Scientist: The target is the arsenate reductase ArsC, with this sequence: MAKIKVLFVCSENTTRSQMAQAWLTHLCGDRFEAHSAGIHPGKEVHPFAVRVMKEVGIDLSAHRTQSVFDVYKSGAVFNYIITVCDQASAEKCPVFLGLVRQIHWDVPDPSDHGGSDQEELQAMREMRDAMRDSIEQWCLQSKDSLNHTP

The starting design is an 86-residue minibinder: SLLKEVKRKAKRLLRKAKKGKLSHVDLFQALVVGKALFRVPVDKKWRRKTLKTFPKGAKKSIKKPEIKKKHGKTAKEMLKEIRKLQ

Computed backbone of the complex, before any changes:
């Protein structure tokens, strides 16, 4: 059967949406096809995101960033669009109309810390693990029940 | 509902478009919402006026320094796509 297509959206597509995509692929890739994009895409996946995901056996090194406009131009359609950004950004996020459900997960940007590299890495690990839990909880639901955040 | 959400966003975008104050995100939103206006039961005269206003407002908005500096190429591409909706 066709996989359920999911687009994760964050501001830059360098951390949160990349990790969400990777976790959904890792945990539920037999049922889901995961994609990600950014509103204002950064140049590359954040090196710390690559590093902390490698710690748990997931390789982001070949992942690239892309804009929501690039996704729109591609003609890709999705069953779900999940915004993984703070609440204020969610109200300004694009509406992807059609047969798509748009869901918001309030996930602060770990890169907004003004701390040392070690502090940013630790914040990144915490977000990595919280994202895993949210994705696992979400994708274990039945297809007909996938309307809520965890 | 989908109709209510599309109308709400379209009205907000119209207000910003008339002032030439569409942000980079608003440009993409104008494209998506403008396309959706053909899929929801809205007044046809209002839809036509809205779809004429979006590209005019987008053209004014992309001249602003904040968009021109960071997003100029992409903003011009979005304007081209918004114009196709007419």
């Amino acid at each position: 059967m066709a996989k359920i297509k999911v687009l994760f959206v964050c501001s830059e597509n360098t951390t949160r949406s990349q990790m969400a995509q990777a976790w959904l692929t890792h945990l539920c890739g037999d049922r889901f096809e995961a994609h990600s994009a950014g509103i204002h895409p950064g140049k590359e996946v954040h090196p710390f995101a690559v590093r902390v995901m490698k710690e748990v056996g997931i390789d982001l090194s070949a992942h690239r960033t892309q804009s929501v406009f690039d996704v729109y131009k591609s003609g890709a359609v999705f069953n779900y669009i999940i915004t993984v950004c703070d609440q204020a950004s969610a109200e300004k996020c694009p509406v992807f109309l059609g047969l798509v459900r748009q869901i918001h997960w309030d996930v602060p940007d770990p890169s907004d810390h003004g701390g040392s590299d070690q502090e940013e890495l630790q914040a990144m690990r915490e977000m990595r693990d919280a994202m895993r839990d949210s994705i696992e909880q979400w994708c274990l639901q039945s297809k007909d029940s996938l309307n809520h955040t965890p | 509902s989908l109709l209510k959400e599309v109308k709400r966003k379209a009205k907000r975008l119209l207000r910003k478009a008339k002032k030439g104050k569409l942000s980079h995100v608003d440009l993409f939103q104008a494209l998506v919402v403008g396309k959706a206006l053909f899929r929801v039961p809205v007044d046809k005269k209002w839809r036509r006026k809205t779809l004429k206003t979006f590209p005019k407002g987008a053209k004014k908005s992309i001249k602003k320094p904040e968009i021109k500096k960071k997003h100029g190429k992409t903003a011009k591409e979005m304007l081209k796509e918004i114009r196709k909706l007419q």

How does it sit on the target?

Colleague: Every structure and outcome here is a computational prediction, with no experiment behind it. The binder's second helix supplies much of the interface, with Phe28 lying against target Val68, Phe69, Tyr72, Pro94 and Phe96. Its first helix meets the target loop at Val95 and Leu97. Its fourth gathers around target Phe69, and binder Glu77 forms a salt bridge with target Lys73.

Scientist: Call the best design so far the parent. The first step swaps binder Lys9 to Glu and Val32 to Ile. Lys9 rests on target Val95, while Val32, in the second helix, only grazes Val95, Phe96 and Leu97. What happens?

Colleague: The pair is predicted to be beneficial and becomes the parent. Glu9 lies against target Leu97, Ile32 presses on the loop residues that valine grazed, and binder His24 gains a hydrogen bond to the backbone of target Ile39. Isoleucine's extra carbon may fill a hydrophobic gap, though neither swap is isolated.

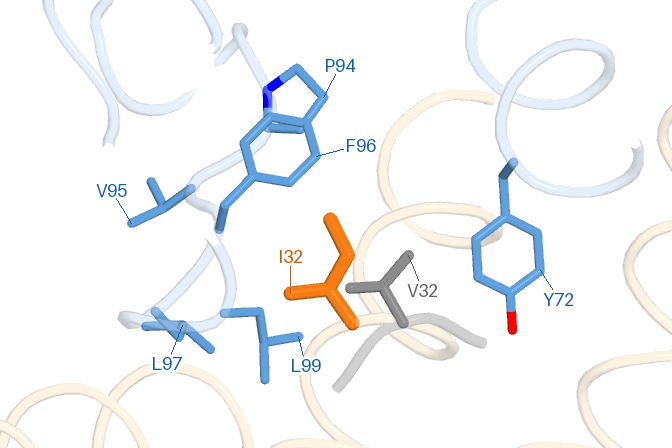
Binder Val32 to Ile, with the old side chain gray, the new one orange, and target residues including Val95, Phe96 and Leu97 blue. Only one of the repeated predictions is pictured each time, with dashes for its possible hydrogen bonds; some don't hold up in repeat predictions, and the text doesn't count them.

Scientist: What about binder Ile32 to Asn, against that same stretch of target loop?

Colleague: That is predicted to destabilize the complex greatly, so isoleucine stays. No reliable pose emerges. Asparagine is similar in size but polar, and burying its amide against hydrophobic side chains probably costs hydrogen bonds to water.

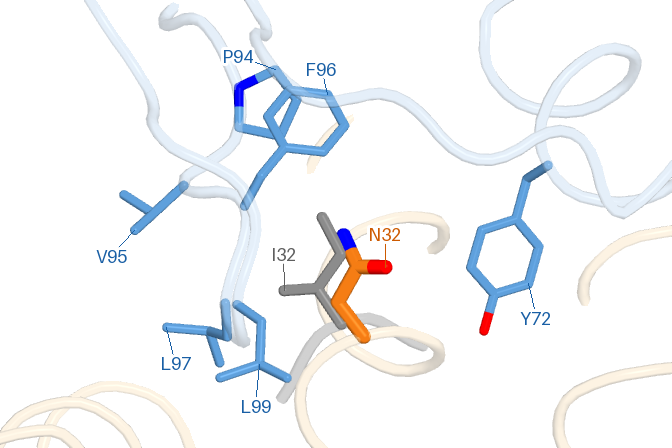
Binder Ile32 to Asn beside target Val95, Phe96 and Leu97.

Scientist: Next come binder Val6 to Thr and Glu81 to Phe. Val6, in the first helix, contacts target Leu97, and Glu81, in the fourth, contacts target Phe69.

Colleague: This is expected to be a stronger binder, and both swaps carry forward. Thr6 only brushes Leu97, but Phe81 spreads across target Phe69, Tyr72 and Lys73. A ring plausibly suits that aromatic patch better than a carboxylate, although threonine's share is unknown.

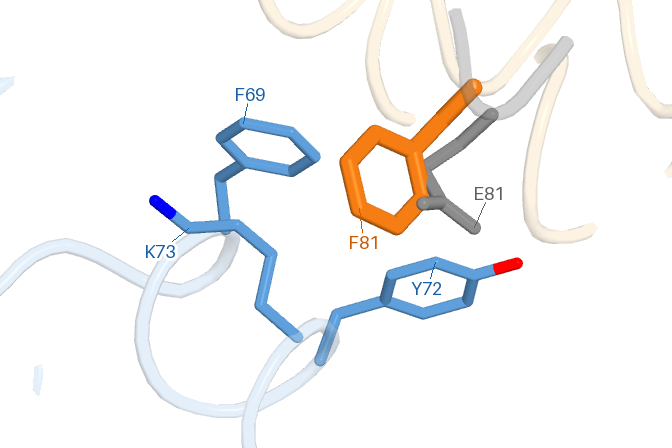
Binder Glu81 to Phe with target Phe69, Tyr72 and Lys73.

Scientist: Suppose binder His24 to Phe comes with Phe81 to Glu. His24, in the second helix, touches target Ile39 and His40 and bonds to the Ile39 backbone, while Phe81 covers the aromatic patch.

Colleague: The step is predicted to be deleterious and is dropped. Phe24 keeps only target His40, and Glu81 only target Phe69. Binder Glu77 also sits near the like charge of target Asp70. The lost hydrogen bond, reduced packing and repulsion could all contribute.

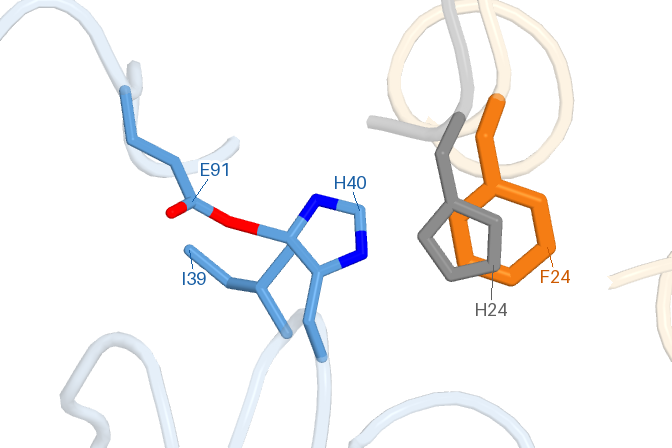
Binder His24 to Phe near target Ile39, His40 and Glu91.

Scientist: And binder Ala36 to Lys with Glu77 to Pro? Ala36, in the second helix, meets target Leu97. Glu77 lies against target Phe69 and pairs with Lys73.

Colleague: A much weaker binder is expected, so the parent stands. The variant has no dependable placement from which to read contacts. Proline may disrupt the fourth helix and cannot make the salt bridge, while lysine puts bulk and charge beside a leucine.

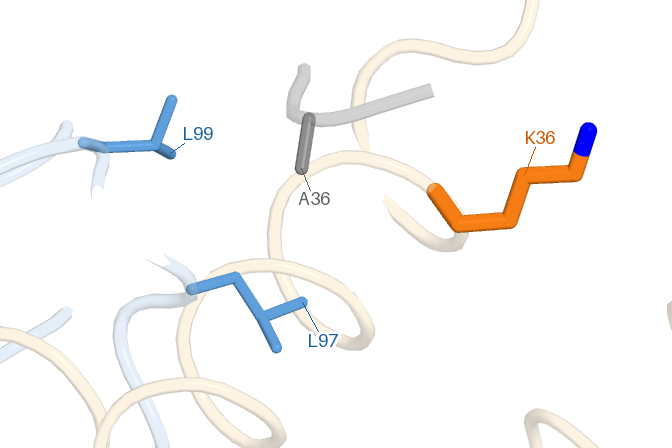
Binder Ala36 to Lys, overlaid on the parent's pose, near target Leu97 and Leu99.

Scientist: How about binder Glu5 to Phe and Lys35 to Arg? Glu5, in the first helix, skims target Leu97, and Lys35, in the second, lies along target Tyr72 and Leu99.

Colleague: Together they are predicted to be strongly deleterious, and neither is kept. Phe5 still hardly reaches Leu97. Arg35 hydrogen-bonds to Tyr72 but leaves Leu99, and binder Glu9, Val33 and Arg39 lose their contacts with the target loop. One new bond may not repay that lost packing.

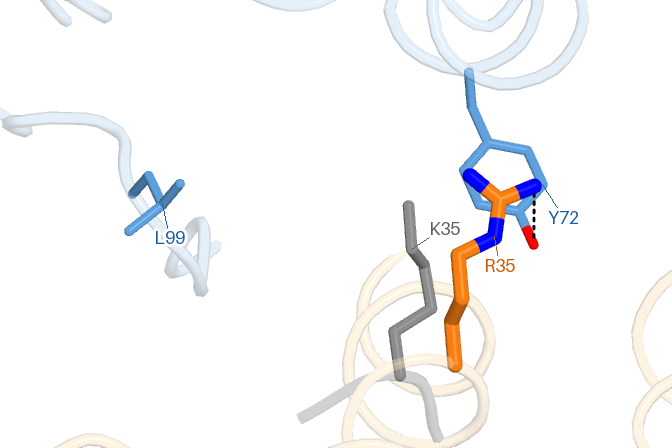
Binder Lys35 to Arg with target Tyr72 and Leu99.

Scientist: Now take binder Val25 to Ala and Glu77 to Met. Val25, in the second helix, touches target Ile39 and Pro94, and Glu77 has its salt bridge to target Lys73.

Colleague: They are predicted to destabilize the complex severely, leaving the parent unchanged. The pose is uncertain. Alanine has less reach and methionine has no charge to pair with lysine, so either could be responsible.

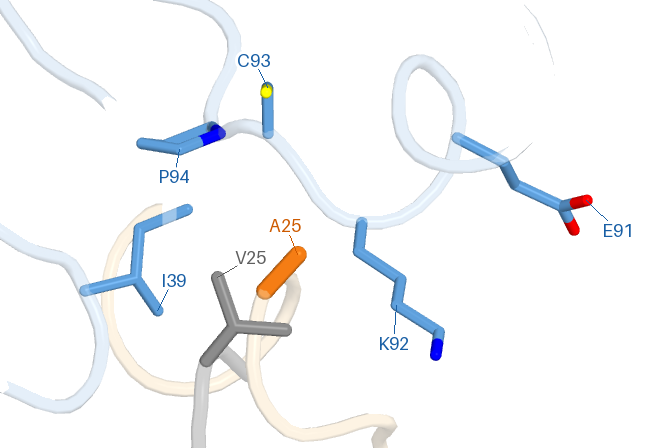
Binder Val25 to Ala near target Ile39, Lys92, Cys93 and Pro94.

Scientist: What of binder Ser23 to Val with Ile32 to Asn? Ser23, in a loop, just brushes target Glu91, and Ile32 currently rests on target Phe96 and Leu97.

Colleague: This variant is expected to be a weaker binder and is set aside. Val23 finds no lasting contact, and Asn32 only grazes target Tyr72, Val95, Phe96 and Leu97, while the first helix's contacts shift. That again suggests binder position 32 needs hydrophobic packing.

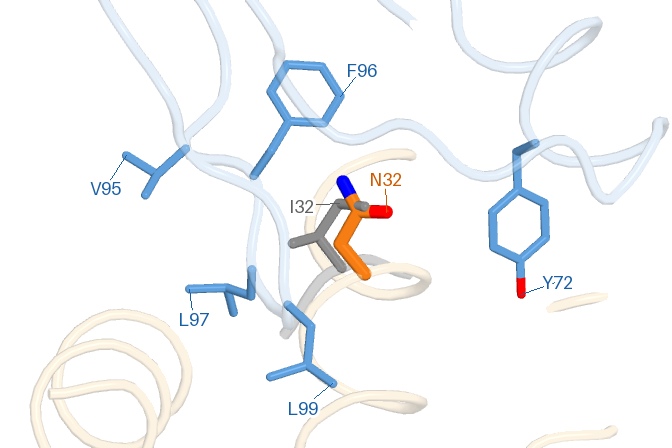
Binder Ile32 to Asn among target Tyr72, Val95, Phe96 and Leu97.

Scientist: And binder Glu77 to Tyr alone, where glutamate contacts target Phe69 and Lys73?

Colleague: The swap is predicted to be highly deleterious, so glutamate stays. Tyr77 keeps Phe69 but loses both the packing and the salt bridge with Lys73. As a lone swap, it suggests that charge pairing matters more here than another ring.

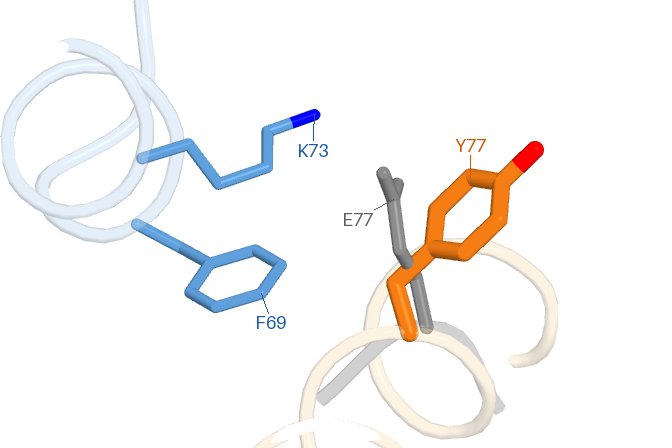
Binder Glu77 to Tyr beside target Phe69 and Lys73.

Scientist: The next step is binder Leu31 to Phe with Met78 to Gln. Leu31, in the second helix, meets target Phe69 and Tyr72, and Met78 reaches Phe69 from the fourth.

Colleague: A large destabilization of the complex is predicted, and the parent remains. Both new residues keep the same partners, but binder Phe81 loses target Tyr72, among other shifts. The larger ring may crowd the patch, or glutamine may be too polar for it.

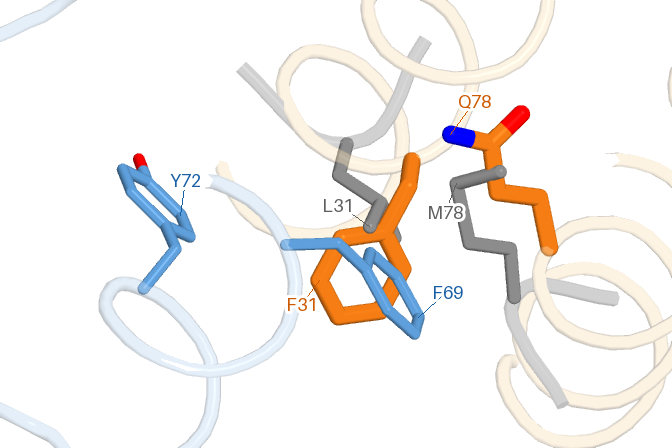
Binder Leu31 to Phe and Met78 to Gln with target Phe69 and Tyr72.

Scientist: What if binder Val25 to Ala accompanies Phe28 to Arg? Val25 touches target Ile39 and Pro94, and Phe28 sits among target Val68, Phe69, Tyr72, Pro94 and Phe96.

Colleague: That is expected to give a far weaker binder and is discarded. It cannot be placed with confidence. A charge in such hydrophobic surroundings is a likely cost, though the alanine may contribute too.

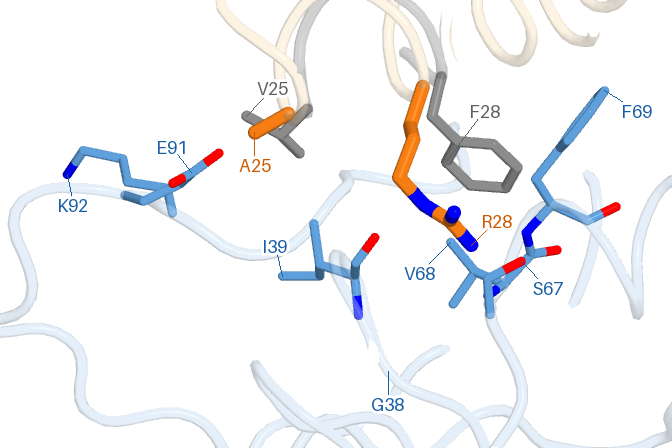
Binder Phe28 to Arg and Val25 to Ala, overlaid on the parent's pose, near target Ile39, Val68, Phe69 and Lys92.

Scientist: Then consider binder Phe28 to Trp in that same cluster, plus Ile32 to Tyr, where isoleucine contacts target Phe96 and Leu97.

Colleague: The combination is predicted to be sharply deleterious and does not carry forward. Both residues retain their partners, and Tyr32 adds a hydrogen bond to the Leu97 backbone. Binder Glu9, Val33 and Ala36 lose target Leu97, however, while binder Thr6 gains it. Perhaps the larger rings disturb how the helices seat against the loop.

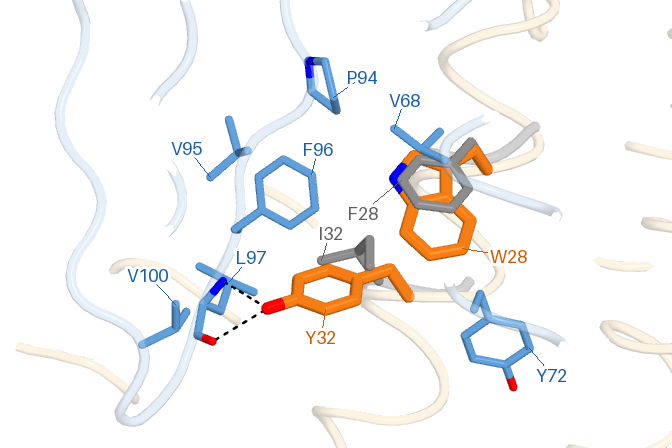
Binder Phe28 to Trp and Ile32 to Tyr with target Val68, Tyr72, Pro94, Phe96 and Leu97.

Scientist: How do binder Gln29 to Glu and Phe81 to Val fare? Gln29, in the second helix, touches target Val95 and bonds to its backbone. Phe81 covers target Phe69, Tyr72 and Lys73.

Colleague: They are predicted to destabilize the complex substantially, so the parent holds. Glu29 keeps the backbone bond, contacts target Pro94 and gains a salt bridge to target Lys92, while Val81 reaches only Phe69. Lost aromatic coverage may outweigh the new bridge, or the new charge may be costly to bury.

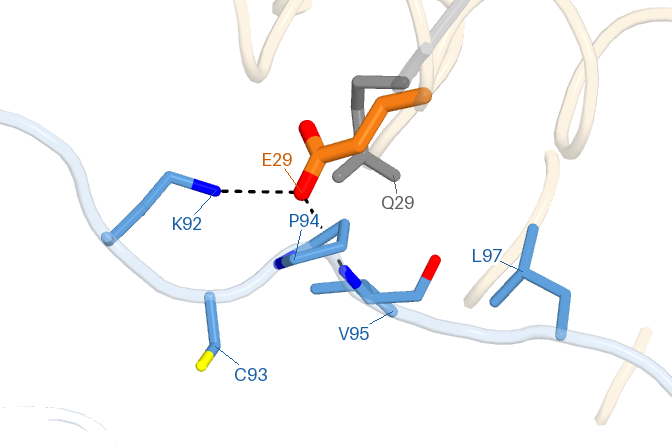
Binder Gln29 to Glu near target Lys92, Pro94 and Val95.

Scientist: And binder Phe28 to Val with Phe81 to Gln? The first ring spans the target's helix and loop, and the second covers target Phe69, Tyr72 and Lys73.

Colleague: A much weaker binder is expected, and both rings stay. Val28 retains only target Pro94, and Gln81 loses Tyr72. Valine seems too short to span the cluster, although the two losses cannot be separated.

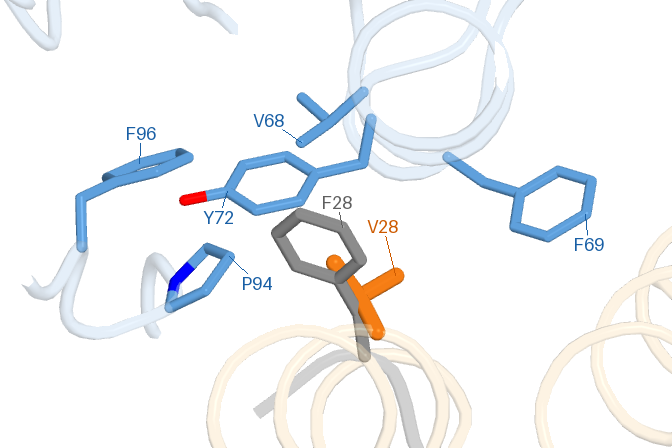
Binder Phe28 to Val among target Val68, Phe69, Tyr72, Pro94 and Phe96.

Scientist: What about binder Met78 to Tyr by itself? Methionine leans on target Phe69.

Colleague: It is predicted to be strongly deleterious, so methionine is retained. Tyr78 still meets Phe69, and the local contacts do not explain the result. More distant ones shift, with binder Val25 losing target Ile39, for instance, so a rigid ring may fit less easily than a flexible, nonpolar chain.

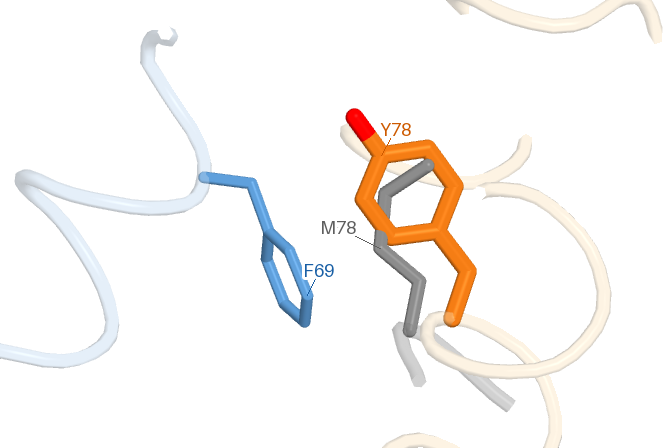
Binder Met78 to Tyr beside target Phe69.

Scientist: Next is binder Val25 to Leu, where valine touches target Ile39 and Pro94.

Colleague: This swap is predicted to stabilize the complex and gives the new parent. Leu25 keeps both partners and adds target Lys92 and Cys93. The longer side chain probably reaches loop surface that valine leaves uncovered.

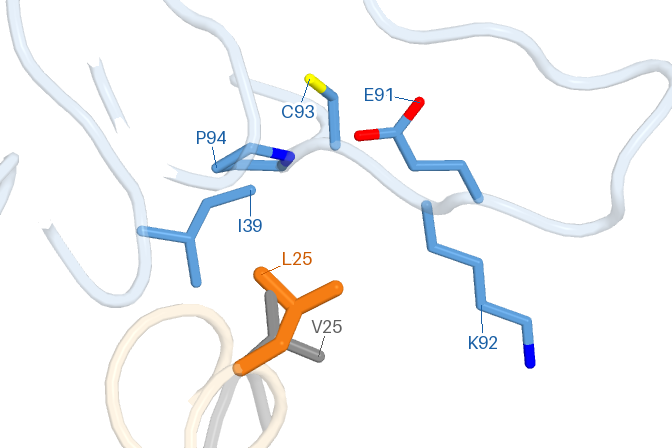
Binder Val25 to Leu with target Ile39, Lys92, Cys93 and Pro94.

Scientist: With leucine making those contacts, what does binder Leu25 to Glu do?

Colleague: It is predicted to be about neutral, and leucine stays. Glu25 keeps target Ile39 but trades the other partners for packing and a hydrogen bond with target His40. Binder His71 also bonds to His40, while binder Ile32 loses target Leu97. The polar gains appear to offset the lost packing.

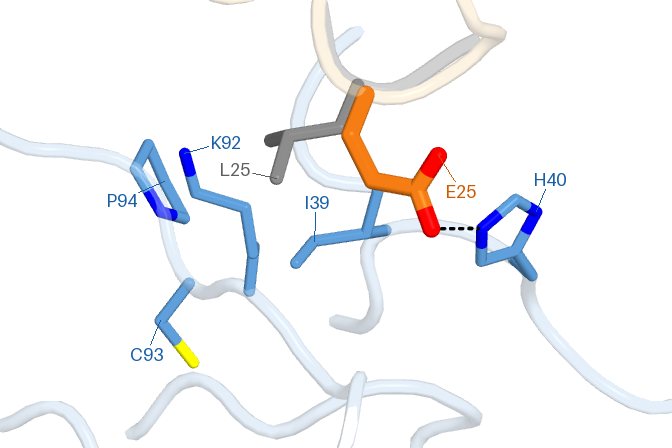
Binder Leu25 to Glu near target Ile39, His40, Lys92 and Pro94.

Scientist: And binder His24 to Phe with Leu31 to Val? His24 touches target Ile39 and bonds to its backbone, and Leu31 rests on target Phe69 and Tyr72.

Colleague: The pair is predicted to be very deleterious and is not adopted. Both keep their neighbours, but the hydrogen bond disappears, binder Lys35 and Arg39 leave target Leu99, and binder Glu77 nears target Asp70. The missing bond or valine's shorter reach could be the cause.

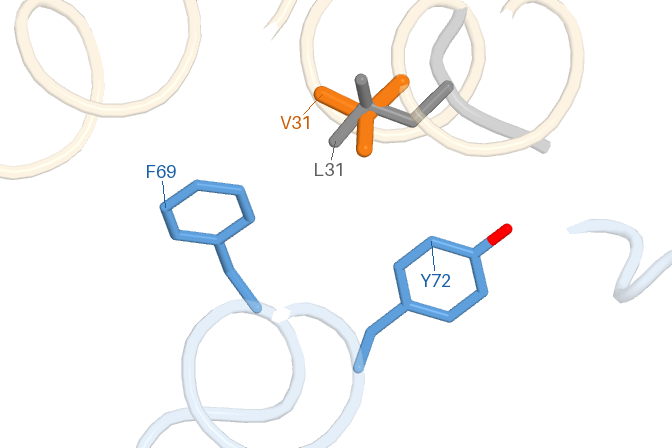
Binder Leu31 to Val beside target Phe69 and Tyr72.

Scientist: Which design comes out best overall?

Colleague: The one carrying Val6 to Thr, Lys9 to Glu, Val25 to Leu, Val32 to Ile and Glu81 to Phe. It is expected to be a far stronger binder than the start, and its interface is modelled with confidence. Its sequence is: SLLKETKREAKRLLRKAKKGKLSHLDLFQALIVGKALFRVPVDKKWRRKTLKTFPKGAKKSIKKPEIKKKHGKTAKEMLKFIRKLQ

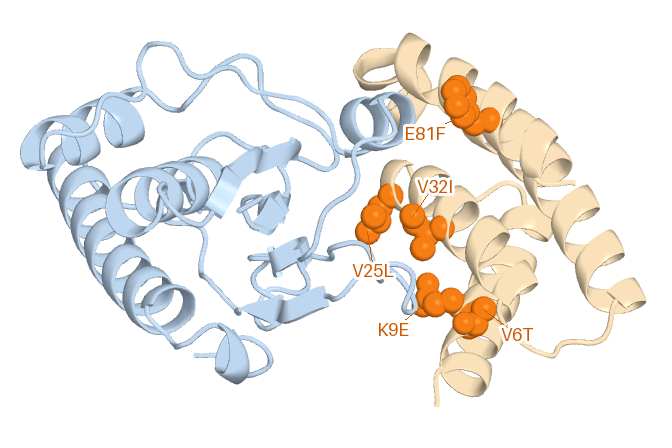
The whole final complex, with the target pale blue, the binder pale orange, and side chains that differ from the start as orange spheres.

Scientist: So what does this target want from a binder?

Colleague: The predictions favor well-fitted hydrophobic coverage of target Phe69 and Tyr72 and of the target loop from Pro94 to Leu99. On the binder, that means Phe28 at the centre, Ile32 against the loop, and Leu31, Met78 and Phe81 around the aromatic patch. Binder position 25 favors more reach than valine offers, whether through leucine's packing or glutamate's hydrogen bond. The favored designs also keep binder Glu77 paired with target Lys73, and binder His24 and Gln29 bonded to the target backbone.

Single swaps argue against asparagine at binder position 32 and tyrosine at 77 or 78. Paired swaps argue, less certainly, against shrinking, enlarging or charging Phe28, resizing Leu31, replacing His24 with phenylalanine, giving up the ring at 81 or putting proline in the fourth helix. An added hydrogen bond or salt bridge is no assurance of better predicted binding when packing is lost elsewhere.